A nanobody against a Shewanella HPt domain

The target is an HPt (histidine phosphotransfer) domain-containing protein from Shewanella. The site lies on its helices and mixes hydrophobic side chains with polar and charged ones.

Target sequence: MKNSPQILNPKIMRDLIGNDPTLIAQFKQDFVNQARSSLRELATHYNNREFKGLKQGAHFLKTSAKAIGAEEVTDKLQQLEFAAIEQDMAQCKQLIIQLKNALQSLIEVINS

The binder is a nanobody of 123 residues, starting as: DVQLVESGGGLVQPGGSLRLSCVASGFKLRIYGTGWVRQAPGKGLEWVSDIFLLGDTMYADSVKGRFAISRDNAKNTLYLQMNRLKPEDTAVYYCARHSGFFNPLKRLDNIIAGQGTQVTVSS

The two are predicted to dock like this:
């Protein structure tokens, strides 16, 4: 049993770019913009039964989520990548919904 | 000013190896996703590889297992090790960055690239 992932772990960005509030805010906003685009792309791949596209798209967004410390989003993307490898349509659908919810929670934290 | 300067291209026989280098200035490689794209004669731009902020890598299927991207953050330098080269790898290779922090080069939009270095794979 692993601990619950954080919505946002601020240590990751601080280790990467230091204590620069302006740059950290830019990092967060750029991630949010890219994540919205990626979520649409993942939904398209799911609808077209394109498991390779789901796997690759989940992996790409996961690399960015890890860099900002979005641990809940990272966890869902890791699970989606595995579900796409297994070609599990029902699990992929459920995980895309959970990912959307995790992204909304993250956006609320970033904007607070 | 953002600059990327590629080097290390050349003529090599099939099965050979080359290592490309790219020195970046005006930005830090470690906080941007960067990578390599290429353009074969008479063709459009093709994505080759990304390296992301924490060091994760991605490759086009056509080069996976043969090419290895890496970087040296202290030297602000990006590398592409190309092994088992094929005639179809012949292209101008560009070191590139996206205009944003997290966007992959794979989408081939809003990229900032150098002048390129020619790689020719021929008998």
């Amino acid at each position: 049993m692993k601990n619950s992932p954080q919505i946002l772990n601020p240590k990751i960005m601080r280790d990467l770019i230091g204590n620069d509030p302006t740059l950290i805010a830019q990092f967060k906003q750029d991630f949010v913009n890219q994540a919205r685009s990626s979520l649409r792309e993942l939904a398209t791949h799911y609808n077209n039964r394109e498991f390779k596209g789901l796997k690759q798209g989940a992996h790409f967004l996961k690399t960015s989520a890890k860099a900002i410390g979005a641990e809940e989003v990272t966890d869902k993307l890791q699970q989606l990548e595995f579900a796409a490898i297994e070609q599990d349509m029902a699990q992929c659908k459920q995980l895309i919904i959970q990912l959307k919810n995790a992204l909304q929670s993250l956006i609320e934290v970033i904007n607070s | 000013d953002v600059q990327l300067v590629e080097s290390g291209g050349g003529l090599v026989q099939p099965g050979g190896s080359l290592r490309l280098s790219c020195v970046a200035s005006g930005f830090k490689l470690r906080i941007y996703g960067t990578g390599w794209v290429r353009q074969a004669p008479g063709k459009g731009l093709e994505w080759v590889s990304d390296i992301f902020l924490l060091g994760d890598t991605m490759y086009a299927d056509s080069v996976k297992g043969r090419f290895a991207i890496s970087r040296d953050n202290a030297k602000n330098t990006l590398y592409l090790q190309m092994n088992r080269l094929k005639p179809e790898d012949t292209a101008v290779y560009y070191c590139a960055r996206h205009s944003g922090f997290f966007n992959p080069l794979k989408r081939l939009d809003n990229i900032i690239a150098g002048q390129g270095t020619q790689v020719t794979v021929s008998s």

Every structure and binding outcome here is computed, and none is measured. Residues are numbered sequentially along each chain, without an antibody numbering scheme. Each step makes one binder mutation in the best design so far, and only improvements are carried forward.

Step 1. Q: Would you expect leucine 54 to tyrosine to loosen the binder's hold? A: No, the predicted hold is about the same. Leu54 rests against target Lys66 and Ala67, whereas tyrosine touches Lys66 and hydrogen-bonds to its backbone. Binder Leu53 loses target Phe27, and binder Asp56 loses target Thr63 and its salt bridge to Lys66. The gain and losses may cancel, and leucine stays.

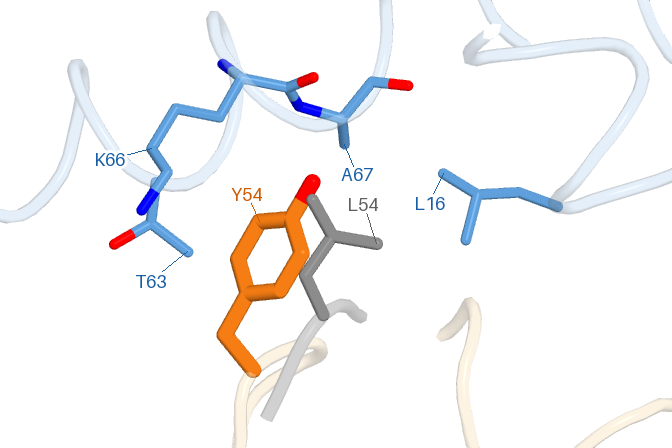
Leucine 54 to tyrosine, with the old side chain gray, the new one orange, and target Leu16, Thr63, Lys66 and Ala67 blue. The close-ups each come from a single predicted structure, whose polar contacts are dashed; the description keeps to bonds found in a majority of the models.

Step 2. Q: Is aspartate 56 to asparagine predicted to strengthen or weaken binding? A: It is predicted to weaken it. Both side chains touch target Thr63, but the neutral amide cannot keep the salt bridge to target Lys66. Binder Ile31, Phe52 and Leu53 also lose some packing. The charge probably matters here, and aspartate stays.

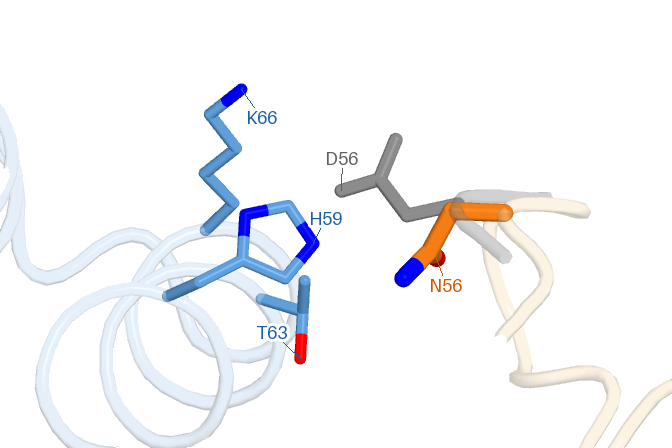
Aspartate 56 to asparagine, beside target His59, Thr63 and Lys66.

Step 3. Q: Would phenylalanine 52 to aspartate disrupt binding? A: Yes, predicted binding is severely disrupted. Phe52 lies against target Phe60 and Thr63, while the variant cannot be placed reliably on the target. A small, charged group is presumably a poor substitute for a ring on this largely nonpolar patch.

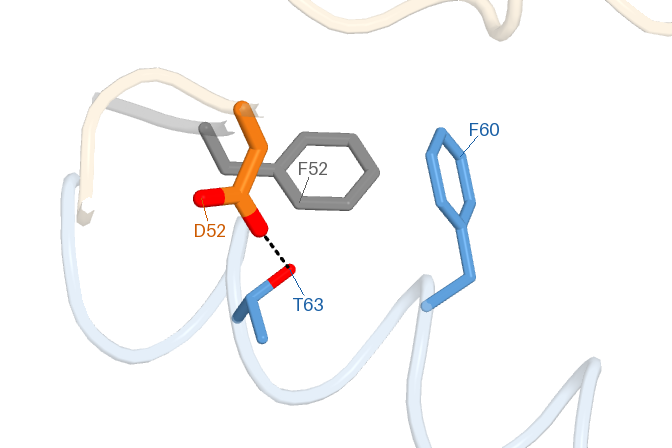
Phenylalanine 52 to aspartate, with target Phe60 and Thr63.

Step 4. Q: Is phenylalanine 101 to tryptophan bad news for binding? A: No, the prediction is neutral. Either ring meets target Leu23, Gln26, Phe27 and Asp30, and the binder's backbone hydrogen bond to Asp30 persists. There seems to be room for a larger aromatic group but no reward for it, so phenylalanine stays.

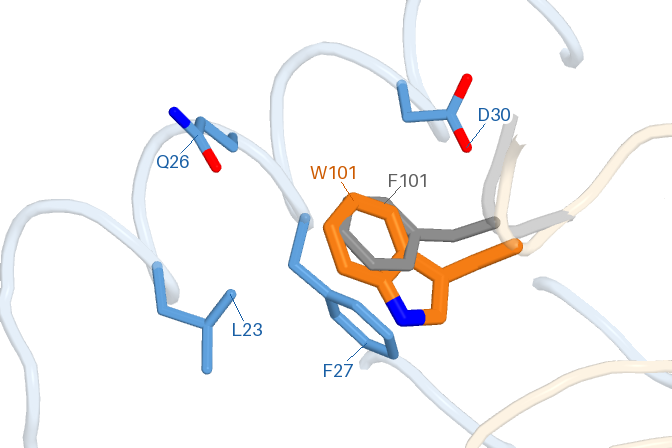
Phenylalanine 101 to tryptophan, among target Leu23, Gln26, Phe27 and Asp30.

Step 5. Q: Would you expect phenylalanine 102 to leucine to loosen the hold? A: No, the modelled hold is essentially unchanged. Phe102 nestles among target Phe27, Asp30, Phe31, Ser64 and Ile68. Leucine keeps Phe27, Phe31 and Ser64, and its backbone hydrogen-bonds to target Gln34 and Ser64, perhaps offsetting the reduced packing. Contact with target Leu16 passes from binder Leu53 to Leu54. Phenylalanine stays.

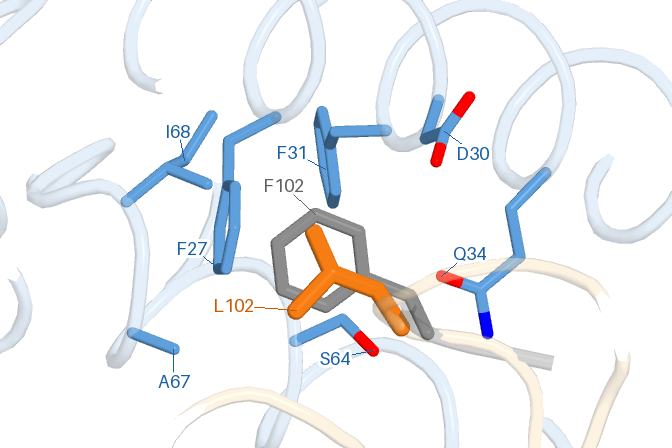
Phenylalanine 102 to leucine, near target Phe27, Phe31, Gln34 and Ser64.

Step 6. Q: Is arginine 30 to serine predicted to strengthen or weaken binding? A: It is predicted to strengthen it. Arg30 hydrogen-bonds to the backbone of target Leu16, a residue that serine only grazes. The contacts do not explain the gain, though pinning down a long, charged side chain may cost more than that bond returns. Ser30 is carried forward.

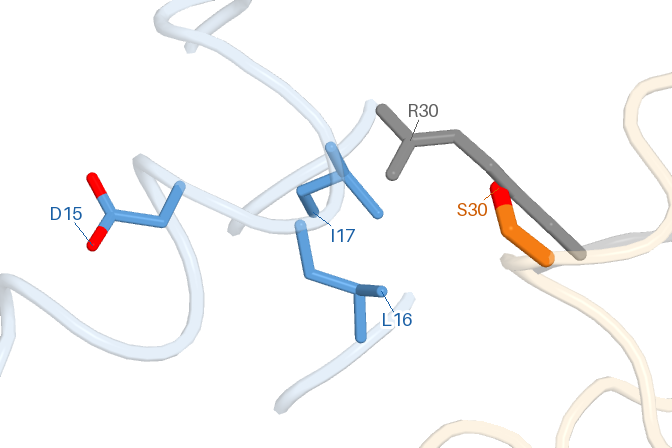
Arginine 30 to serine, beside target Asp15, Leu16 and Ile17.

Step 7. Q: Would phenylalanine 102 to serine disrupt binding? A: Yes, computed binding is weaker. The ring's packing, including that against target Phe27, Phe31 and Ile68, gives way to a hydrogen bond from the binder's backbone to target Ser64. Binder Trp47 and Lys106 now reach target Phe60, while binder Leu54 loses target Ala67. Unlike leucine, serine probably leaves the hydrophobic patch uncovered.

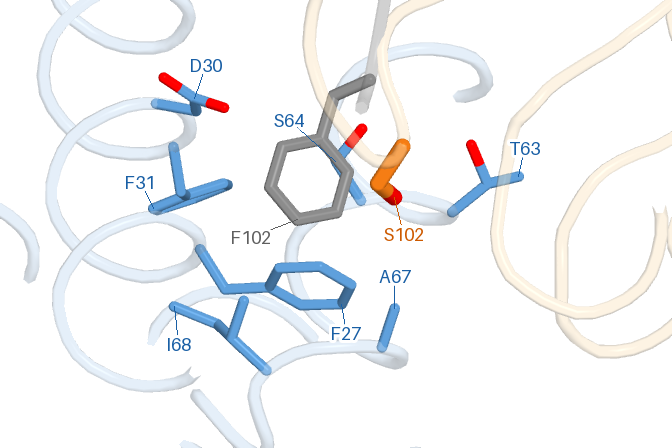
Phenylalanine 102 to serine, near target Phe27, Phe31, Ser64 and Ile68.

Step 8. Q: Is proline 104 to serine bad news for binding? A: No, it is good news: predicted binding rises. Both residues sit against target Phe60, so the contacts offer no explanation. Proline's ring restricts the backbone, and serine may let the loop settle more comfortably. Ser104 joins Ser30 in the best design so far.

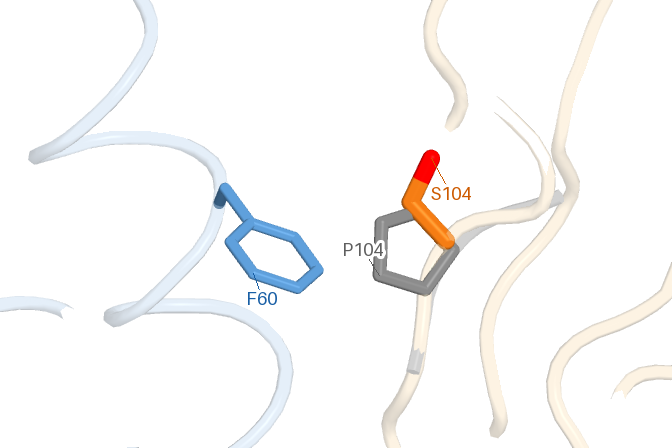
Proline 104 to serine, next to target Phe60.

Step 9. Q: Would you expect phenylalanine 101 to alanine to loosen the hold? A: Yes, the predicted hold loosens greatly. Phe101 spans target Leu23, Gln26, Phe27 and Asp30, and with alanine no trustworthy bound arrangement emerges. Since tryptophan is tolerated, the likely requirement is a broad surface that a methyl group cannot supply.

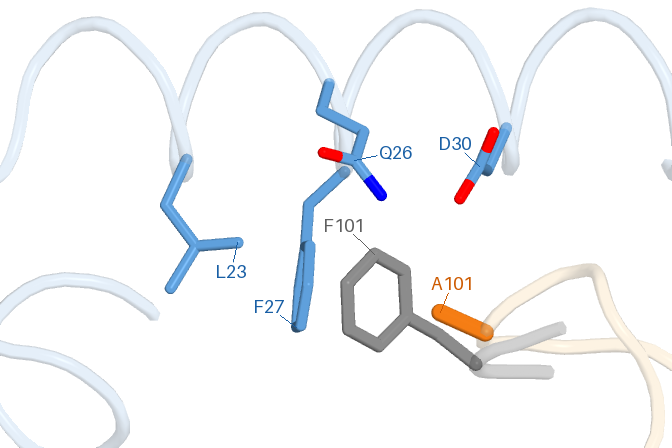
Phenylalanine 101 to alanine, with target Leu23, Gln26, Phe27 and Asp30.

Step 10. Q: Is phenylalanine 102 to isoleucine predicted to strengthen or weaken binding? A: It is predicted to weaken it sharply. Isoleucine keeps target Phe27 and Phe31 and makes the same backbone hydrogen bonds as leucine, but loses packing against target Asp30, Ser64 and Ile68. Binder Leu54 loses target Ala67, and binder Phe101 trades packing against target Asp30 for a backbone hydrogen bond. Even serine costs less, so lost packing alone seems insufficient: isoleucine's branch next to the backbone may fit badly.

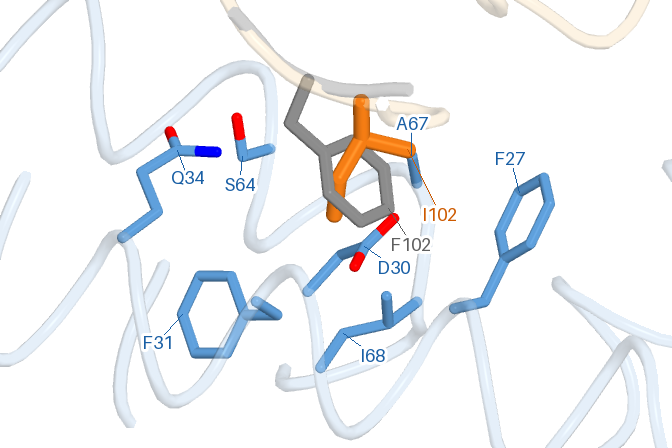
Phenylalanine 102 to isoleucine, near target Phe27, Phe31, Gln34 and Ser64.

Step 11. Q: Would leucine 53 to isoleucine disrupt binding? A: Yes, modelled binding is badly disrupted. Leu53 touches target Phe27 and Ala67, and isoleucine keeps both while adding target Leu16. The contacts do not account for the drop. Moving the branch closer to the backbone may strain the loop.

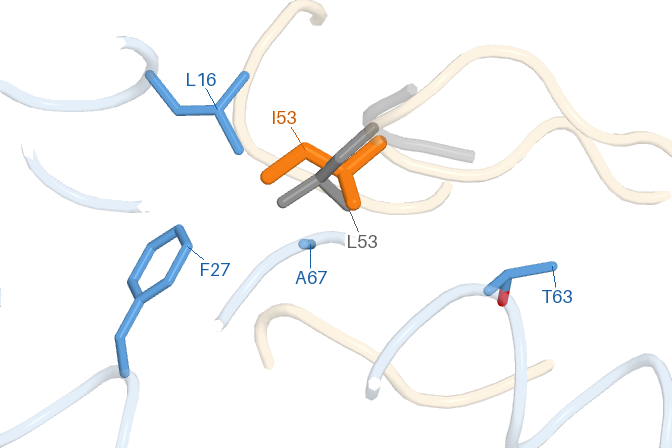
Leucine 53 to isoleucine, among target Leu16, Phe27, Thr63 and Ala67.

Step 12. Q: Is phenylalanine 52 to glutamine bad news for binding? A: Yes, predicted binding suffers heavily. Without the ring against target Phe60 and Thr63, the binder's placement is again uncertain. Glutamine is neutral, which suggests that aspartate's charge is not the whole problem in step 3.

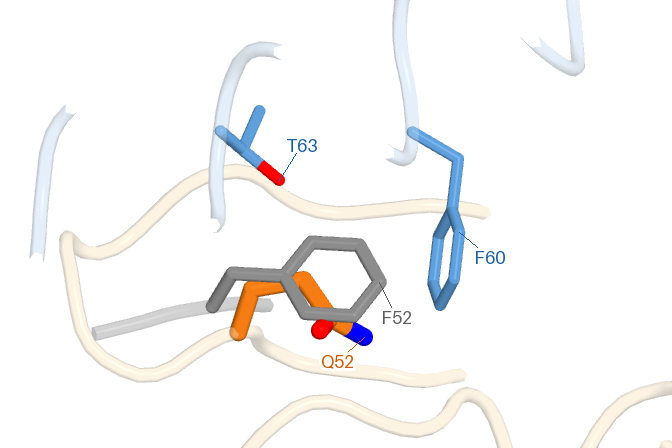
Phenylalanine 52 to glutamine, with target Phe60 and Thr63.

Step 13. Q: Would you expect phenylalanine 101 to threonine to loosen the hold? A: Yes, the computed hold loosens. Threonine keeps target Phe27 and Asp30 and hydrogen-bonds to the latter, but no longer reaches target Leu23 or Gln26. Binder Phe102 gains contact with target Gln34, and binder Lys106 a hydrogen bond to target Gln56. Partial coverage may explain why threonine falls between alanine and the aromatic residues.

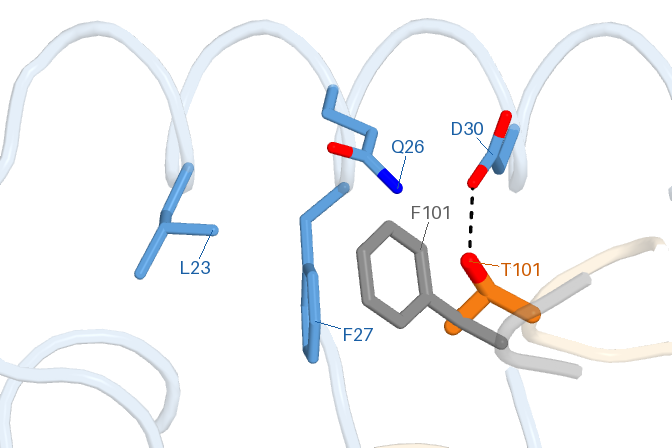
Phenylalanine 101 to threonine, among target Leu23, Gln26, Phe27 and Asp30.

Step 14. Q: Is phenylalanine 52 to leucine predicted to strengthen or weaken binding? A: It is predicted to weaken it greatly. Leucine reaches target Phe60 but gives up Thr63. Binder Asp56 loses its salt bridge to target Lys66 and binder Phe102 loses target Ile68, although the backbone of binder Phe101 gains a hydrogen bond to target Asp30. Position 52 appears to need the ring's size and flat shape as well as its nonpolar character.

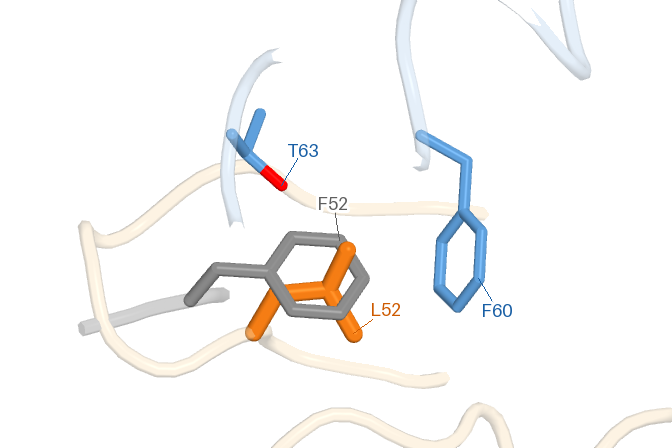
Phenylalanine 52 to leucine, beside target Phe60 and Thr63.

Step 15. Q: Would asparagine 103 to glycine disrupt binding? A: No, it enhances predicted binding. Asn103 only brushes target Gln34 and Phe60, and glycine just skims Phe60, so direct contacts do not explain the gain. Glycine allows unusual backbone angles and may help the loop seat binder Phe101 and Phe102. Gly103 is carried forward.

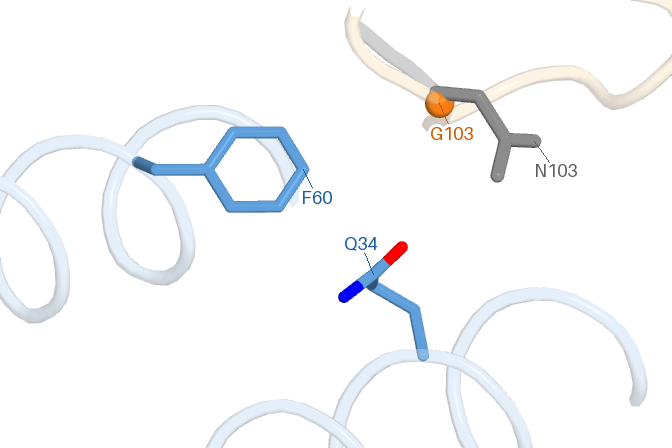
Asparagine 103 to glycine, near target Gln34 and Phe60.

Step 16. Q: Is methionine 58 to leucine bad news for binding? A: Yes, binding is expected to suffer. Both side chains lie against target His59 and Phe60, leaving the cause unclear. Unbranched, flexible methionine may follow those rings more closely, and it stays.

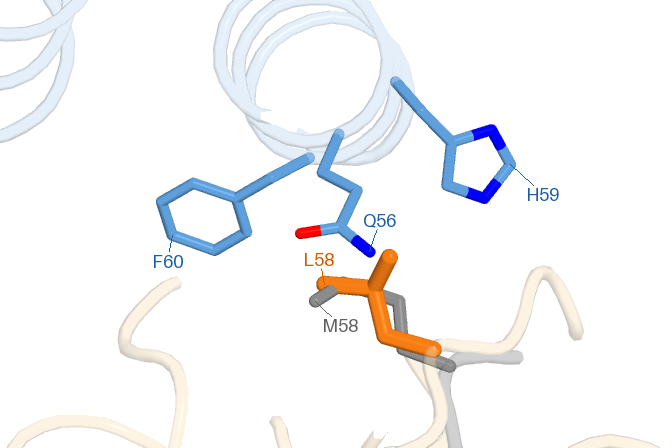
Methionine 58 to leucine, beside target Gln56, His59 and Phe60.

The best design overall combines arginine 30 to serine, asparagine 103 to glycine and proline 104 to serine. Its predicted binding is far better than that of the start, and its interface is modelled with confidence.

Final sequence: DVQLVESGGGLVQPGGSLRLSCVASGFKLSIYGTGWVRQAPGKGLEWVSDIFLLGDTMYADSVKGRFAISRDNAKNTLYLQMNRLKPEDTAVYYCARHSGFFGSLKRLDNIIAGQGTQVTVSS

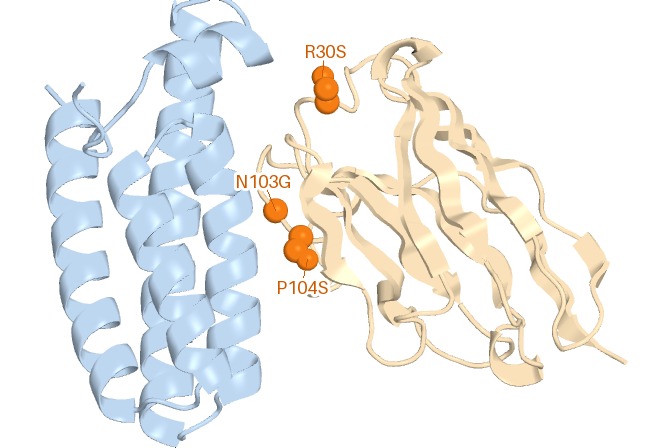
The whole final complex, with the target pale blue, the binder pale orange and the side chains that differ from the start as orange spheres.

What does this target want from a binder? The predictions favor a well-fitted hydrophobic core: phenylalanine at binder position 52 against target Phe60 and Thr63, a large aromatic residue at 101 over target Leu23 and Phe27, and phenylalanine or leucine at 102 against target Phe27 and Phe31. Around that core they favor binder Leu53, Met58 and a negative charge at 56 facing target Lys66, while position 54 accepts leucine or tyrosine. Binder Asp61 and Arg107 form modelled salt bridges to target Lys52 and Glu41 respectively, but no step tests them.

At binder positions 30, 103 and 104, the predictions prefer small residues (serine, glycine and serine), even though these add no contacts. They argue against replacing the ring at 52, shrinking 101, putting serine at 102 or leucine at 58, neutralizing 56, and treating isoleucine as interchangeable with leucine at 53 or 102.